Engineer: Which surface does this nanobody cover on its target, Endoribonuclease L-PSP from Agaricomycetes?

Target: MASVQKINSDENPKHTHILSHATKVPGLIFLSGQTPVGQDGKVVAGGIKEHTAQCITNLGNVLKAAGSSWENVVKVNVYLKNMDDFGSMNEVYEKLLPAPKPARTCIQAAKLPNDVDVEIEAIAAY

Starting nanobody: EVQLVESGGGLVQAGGSLGLSCSASGLTNSIIYMGWYRQAPGKQREFVARIYVIDITYYADTVKGRFTISRDNAKNTVYLQMNSLKPEDTAVYYCSSYHMTFPEYWGQGTLVTVSS

Folding the sequences together gives this model.
Amino acid sequence: MASVQKINSDENPKHTHILSHATKVPGLIFLSGQTPVGQDGKVVAGGIKEHTAQCITNLGNVLKAAGSSWENVVKVNVYLKNMDDFGSMNEVYEKLLPAPKPARTCIQAAKLPNDVDVEIEAIAAY
Amino acid sequence: EVQLVESGGGLVQAGGSLGLSCSASGLTNSIIYMGWYRQAPGKQREFVARIYVIDITYYADTVKGRFTISRDNAKNTVYLQMNSLKPEDTAVYYCSSYHMTFPEYWGQGTLVTVSS
């Protein structure tokens, strides 16, 4: 029976009553979606570009705590409040993520937690 | 490997200004953002500011409105303009870089002393 580790990064706000930042099984790490909050739990100032950068940073913090990194990410899901932000989100995403890019899905969600404009989740190898 | 070299530290009177710089050399194409941390005597290292390669910036609440981080794309150099300095800003200021892979890289630090 494979072991399951529950992982949380001290660099991100924790909500351990309802989720772990990631769960790790042999070979794979499943990361909870990250909204664009800073360490204080508040959405960072700015628009979709700042928010995308913060989501990517938050996922990077969890990857580090789980013993992995962005180059080992195999799948990303991007959830947008408004698909009109697709181009601006991609500008940041393209610049910050290492090449070659992981597999990706992007959809417009009806509503995201705290009515944020972007949430990003990932699955990684290690 | 990336090397980070800080400069610009020194002694300044309260209310004054000081500019720090940090030059990165080596495999710098993997840098996602660079930033500044500081450590006062007997205290833990604390975040000051960071700037992404796409010029998005973040600041600690204690320095917002007084400090400005900027970068020079051509030279892989990051600057920290510190205005309206207070004695509590006295610290060793460290430059750091965040990459796709680990570890993070750190400079050796530059001392800023703000006299009352």

Analyst: It covers a mostly helical face and the adjoining loops. CDR2 lies against target residues including A53, T57, V92 and L96, while CDR3 reaches target K64, W70 and P98. Numbering is sequential along each chain, with no antibody scheme. Every structure and outcome here is a computational prediction, untested by experiment.

Engineer: What does Y58N do in the binder's CDR2?

Analyst: It scores above the start and is carried forward. Tyrosine packs on target V44 and hydrogen-bonds to the E50 backbone, whereas asparagine only grazes V44 and Q54. Binder Y33, Y52 and I54 gain contacts, so removing the ring may let them settle closer.

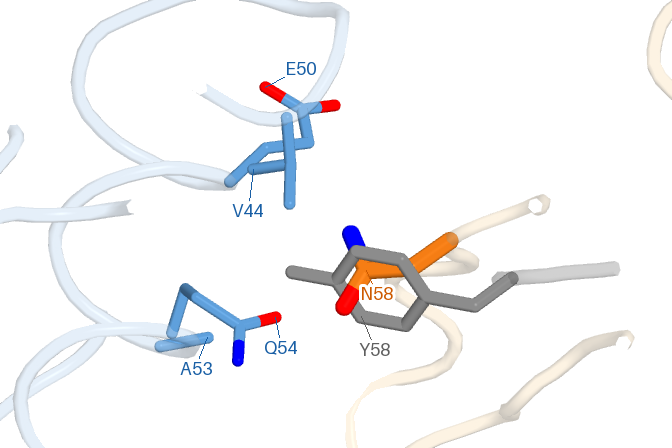
Y58N near target V44 and E50, with the old side chain gray, the new one orange and target residues blue. In every panel, a dashed line is a polar contact in that particular model; the description keeps to bonds found in a majority of the models.

Engineer: And T101N in CDR3?

Analyst: Predicted affinity is lower than for the best design so far. Threonine rests on target E71, and the mutant has no reliable pose, leaving the cause unclear.

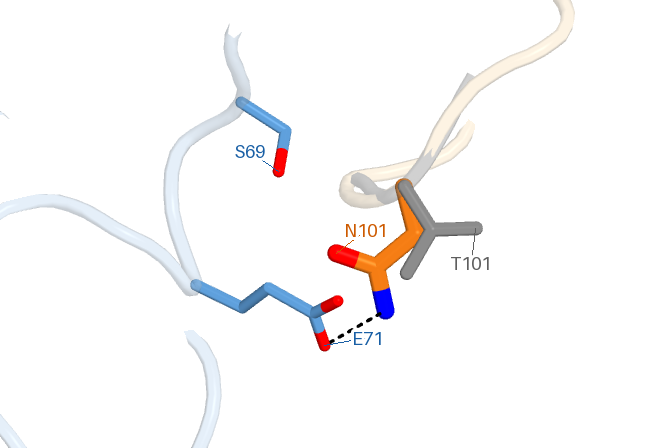
T101N beside target S69 and E71.

Engineer: What about I54N/T57S in the binder's CDR2?

Analyst: The modelled interaction gets much weaker. Binder I54 packs on target V92, K95 and L96, while binder T57 has no steady contact. The mutant cannot be placed confidently. A polar amide on that greasy patch is the likelier cause, though the substitutions aren't separated.

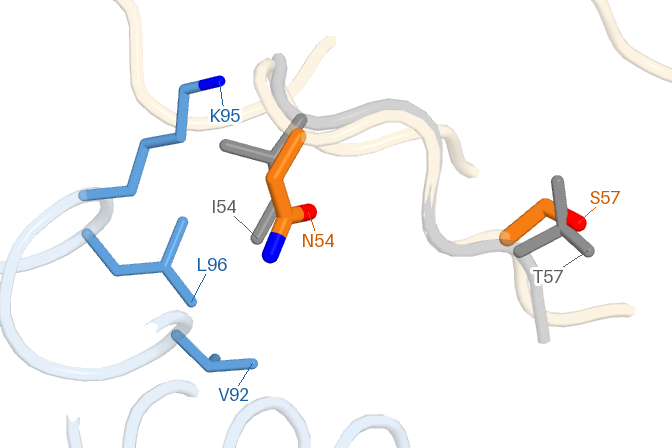
I54N/T57S with target V92, K95 and L96.

Engineer: How does Y52G fare in the same loop?

Analyst: It scores far below the best design so far. Tyrosine packs on target A53 and L96 and hydrogen-bonds to T57 and the A53 backbone. Glycine has no side chain for either job, and no dependable pose emerges.

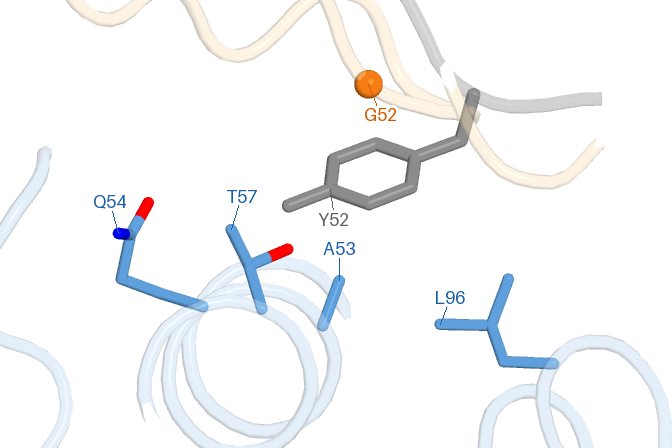
Y52G near target A53, T57 and L96.

Engineer: What happens with Y98F in CDR3?

Analyst: Predicted affinity is about the same, so tyrosine stays. Both rings lie on target G60, and phenylalanine also touches target K64. The hydroxyl seems dispensable in this design.

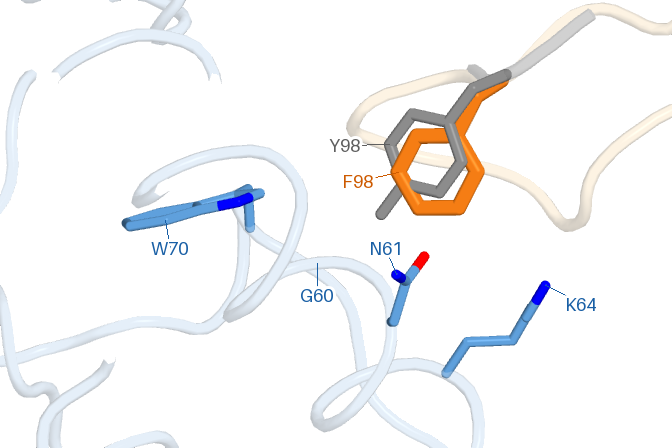
Y98F beside target G60 and K64.

Engineer: And Y33I in CDR1?

Analyst: The modelled interaction weakens sharply. Tyrosine packs on target T57, while the mutant's placement is uncertain. A shorter, branched side chain may not replace the flat ring.

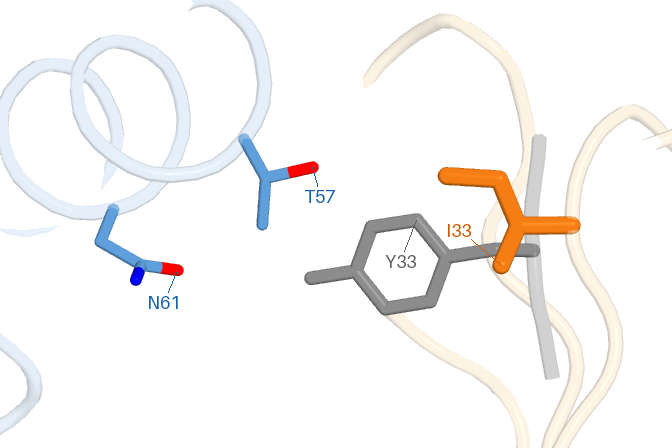
Y33I with target T57 and N61.

Engineer: What does P103D do in CDR3?

Analyst: This mutant scores far below the best design so far. Proline packs against target K64. Aspartate could in principle pair with that lysine, but no trustworthy pose appears. Proline's rigidity may help shape the loop.

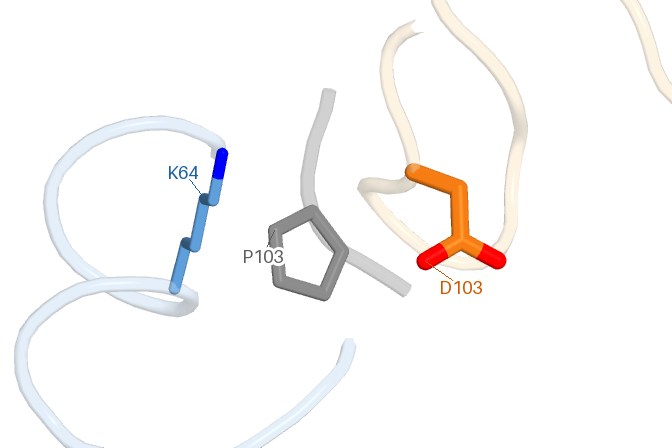
P103D beside target K64.

Engineer: Back in CDR2, what about I54W?

Analyst: Predicted affinity is much lower. Isoleucine fits against target V92, K95 and L96, whereas tryptophan leaves the pose unresolved. It too is hydrophobic, so size or shape probably matters here.

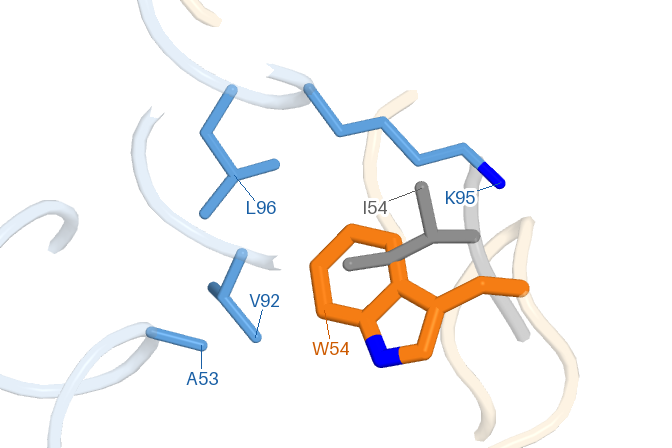
I54W near target V92, K95 and L96.

Engineer: How does R50K/N58I in CDR2 compare?

Analyst: The modelled interaction gets stronger, and both substitutions are kept. Lysine preserves arginine's hydrogen bond to target Q54. Isoleucine packs on target V44 and E50, replacing asparagine's glancing contacts. The binder's framework K64 gains target A45, while binder I56 loses target A53 and binder M100 loses target L97. The new packing plausibly helps, but neither substitution is tested alone.

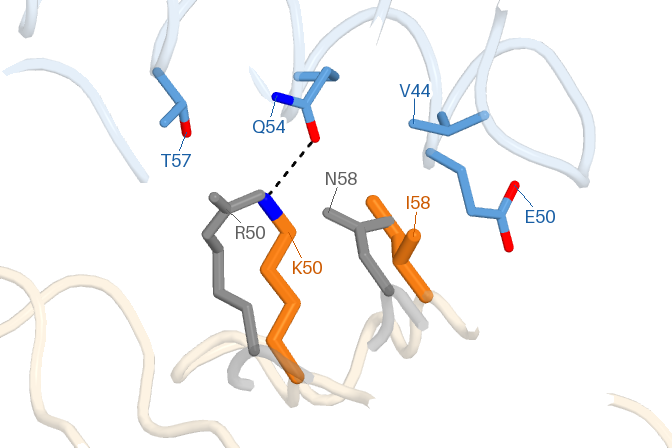
R50K/N58I with target V44, E50 and Q54.

Engineer: And I56E in the binder's CDR2?

Analyst: It scores far below the new best design so far. Isoleucine lies against target K49, E50 and V92, and the mutant has no convincing pose. Glutamate would trade nonpolar packing for a charge near target E50, which may be costly.

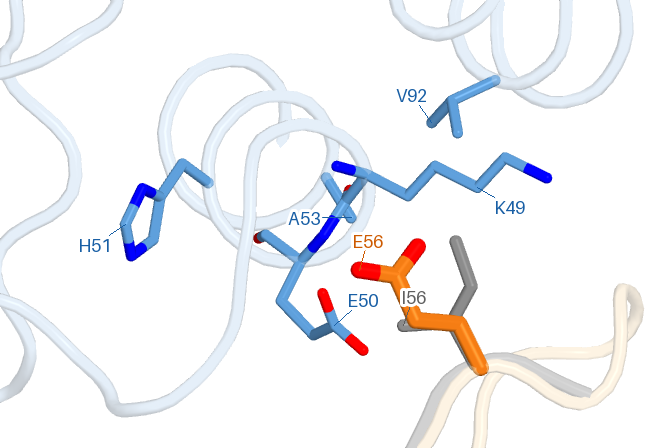
I56E laid onto the earlier design's pose, near target K49, E50 and V92.

Engineer: What about the binder's Y52L?

Analyst: Predicted affinity drops steeply. Leucine cannot make tyrosine's hydrogen bonds to target A53 and T57, and its placement is unreliable. Together with the glycine mutant, this suggests a need for the ring, the hydroxyl or both.

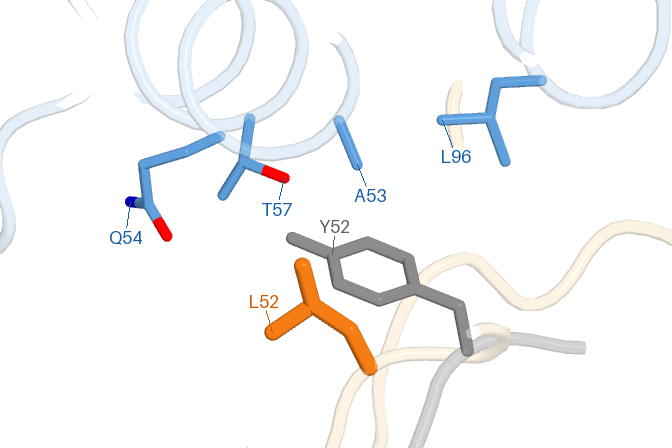
Y52L beside target A53, T57 and L96.

Engineer: How does Y33K/Y98L, across CDR1 and CDR3, fare?

Analyst: The modelled interaction is much weaker. Binder Y33 packs on target T57, and in the best design so far Y98 packs on and hydrogen-bonds to target T57 and N61. With both rings gone, no clear pose remains. Either substitution could be responsible.

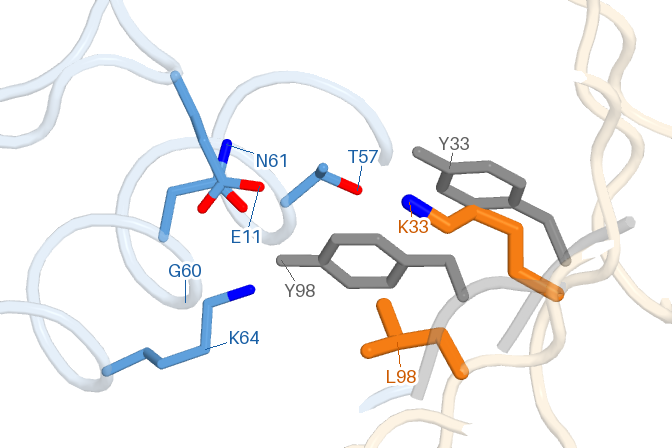
Y33K/Y98L with target T57 and N61.

Engineer: And the binder's I58N/Y98Q?

Analyst: It scores below the best design so far. Asparagine gives up packing on target V44 and E50 for faint contacts, and glutamine only brushes target N61 and K64, without tyrosine's hydrogen bonds. Binder K64 also loses target A45. Both sites loosen, so the cost can't be assigned to one.

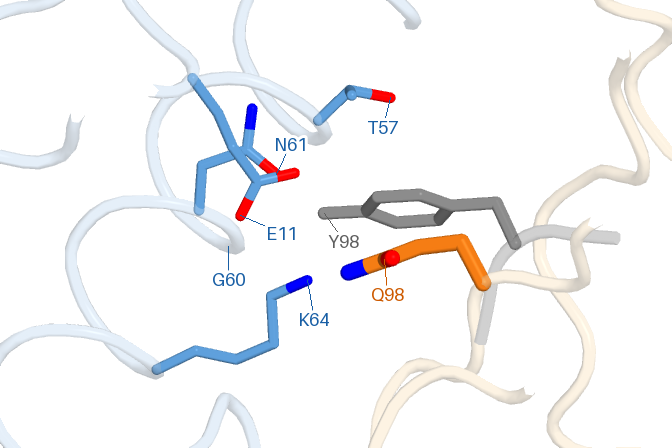
Y98Q near target T57, N61 and K64.

Engineer: What does I56M do in the binder?

Analyst: Predicted affinity is far lower. Isoleucine packs on target K49, E50 and V92, but methionine yields no settled pose. Since an uncharged replacement fares poorly as well as glutamate, isoleucine's compact, branched shape may be what counts.

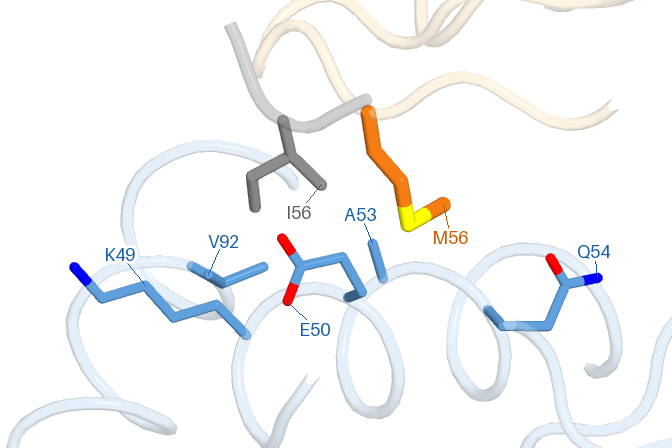
I56M beside target K49, E50 and V92.

Engineer: What about the binder's Y33F/Y98K?

Analyst: It scores about level with the best design so far and isn't adopted. Phenylalanine keeps the packing on target T57, consistent with position 33 needing a ring. Lysine loses tyrosine's packing but still hydrogen-bonds to target N61 and adds a salt bridge to E11. It also sits near the like charge of target K64, so gains and losses may cancel.

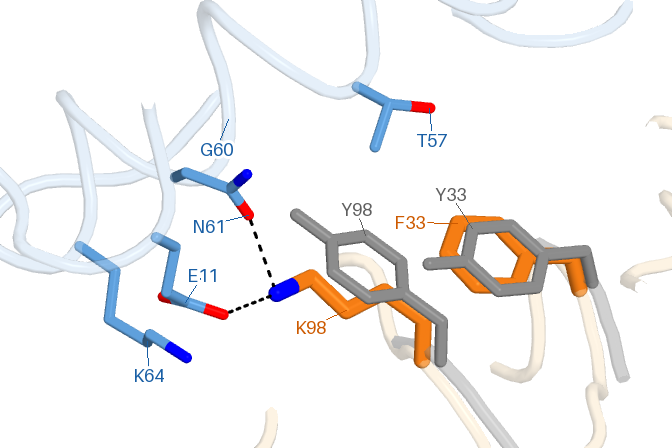
Y33F/Y98K with target E11, T57, N61 and K64.

Engineer: And M100F in CDR3?

Analyst: The modelled interaction gets much stronger, and this substitution is carried forward. Methionine packs only on target W70, whereas phenylalanine reaches target I56, W70, L97 and P98. Binder I56 also regains target A53. The broad, rigid ring probably fills this hydrophobic patch more completely.

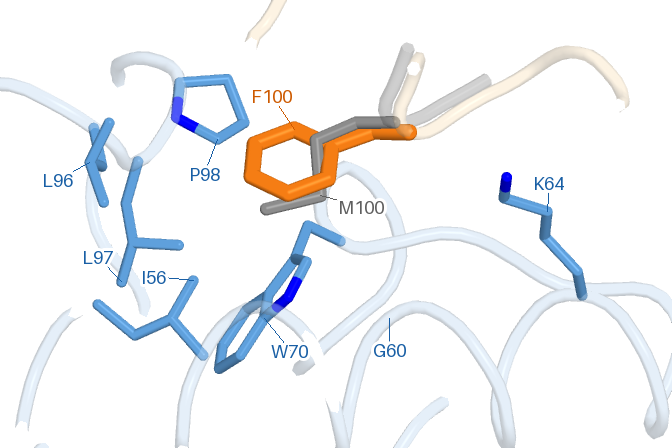
M100F among target I56, W70, L97 and P98.

Engineer: How does Y59I/Y98R, in CDR2 and CDR3, compare?

Analyst: It scores far below the best design so far. Position 59 loses a faint contact with target A45. Arginine forms a salt bridge with target E11 but gives up tyrosine's contacts with target T57, N61 and K64. Binder H99 and F102 lose their backbone hydrogen bonds to target K64, and binder K64 loses target A45. New contacts from binder I58 to target Q54 and binder E104 to target K64 apparently don't compensate. Neither substitution is isolated.

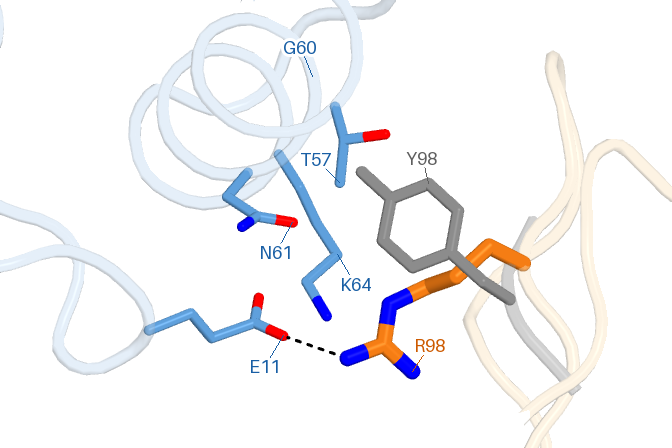
Y98R near target E11, T57, N61 and K64.

Engineer: Which design is best overall?

Analyst: The one carrying R50K/Y58I/M100F, which scores far above the start and has a confidently predicted interface.

Its sequence is: EVQLVESGGGLVQAGGSLGLSCSASGLTNSIIYMGWYRQAPGKQREFVAKIYVIDITIYADTVKGRFTISRDNAKNTVYLQMNSLKPEDTAVYYCSSYHFTFPEYWGQGTLVTVSS

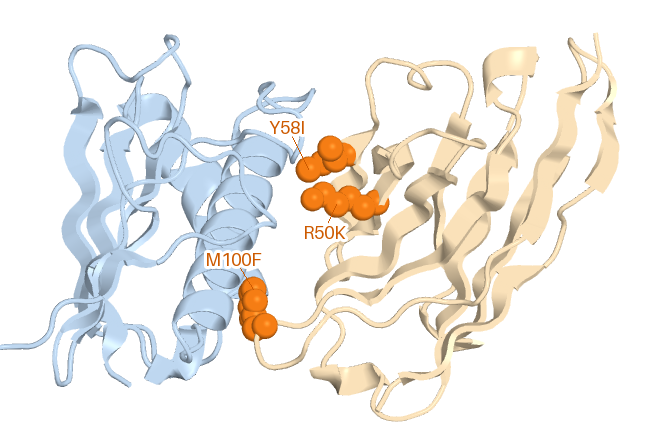
The final complex, with the target pale blue, the binder pale orange and side chains that differ from the start as orange spheres.

Engineer: What does this target want from a binder?

Analyst: The predictions favor well-fitted hydrophobic side chains backed by hydrogen bonds. In CDR2, that means tyrosine at 52 against target A53, T57 and L96, with isoleucines at 54 and 56 around target V92. Isoleucine at 58, on target V44 and E50, is favored together with lysine at 50. CDR1 appears to need an aromatic ring at 33, over target T57.

In CDR3, phenylalanine at 100 beside target W70 gives the largest predicted gain. Threonine at 101 and proline at 103 are worth keeping. Position 98 tolerates some change, though no replacement tried improves on tyrosine.

The predictions argue against removing the rings at binder 33 and 52, reshaping the isoleucines at 54 and 56, or trading close packing for a hoped-for salt bridge.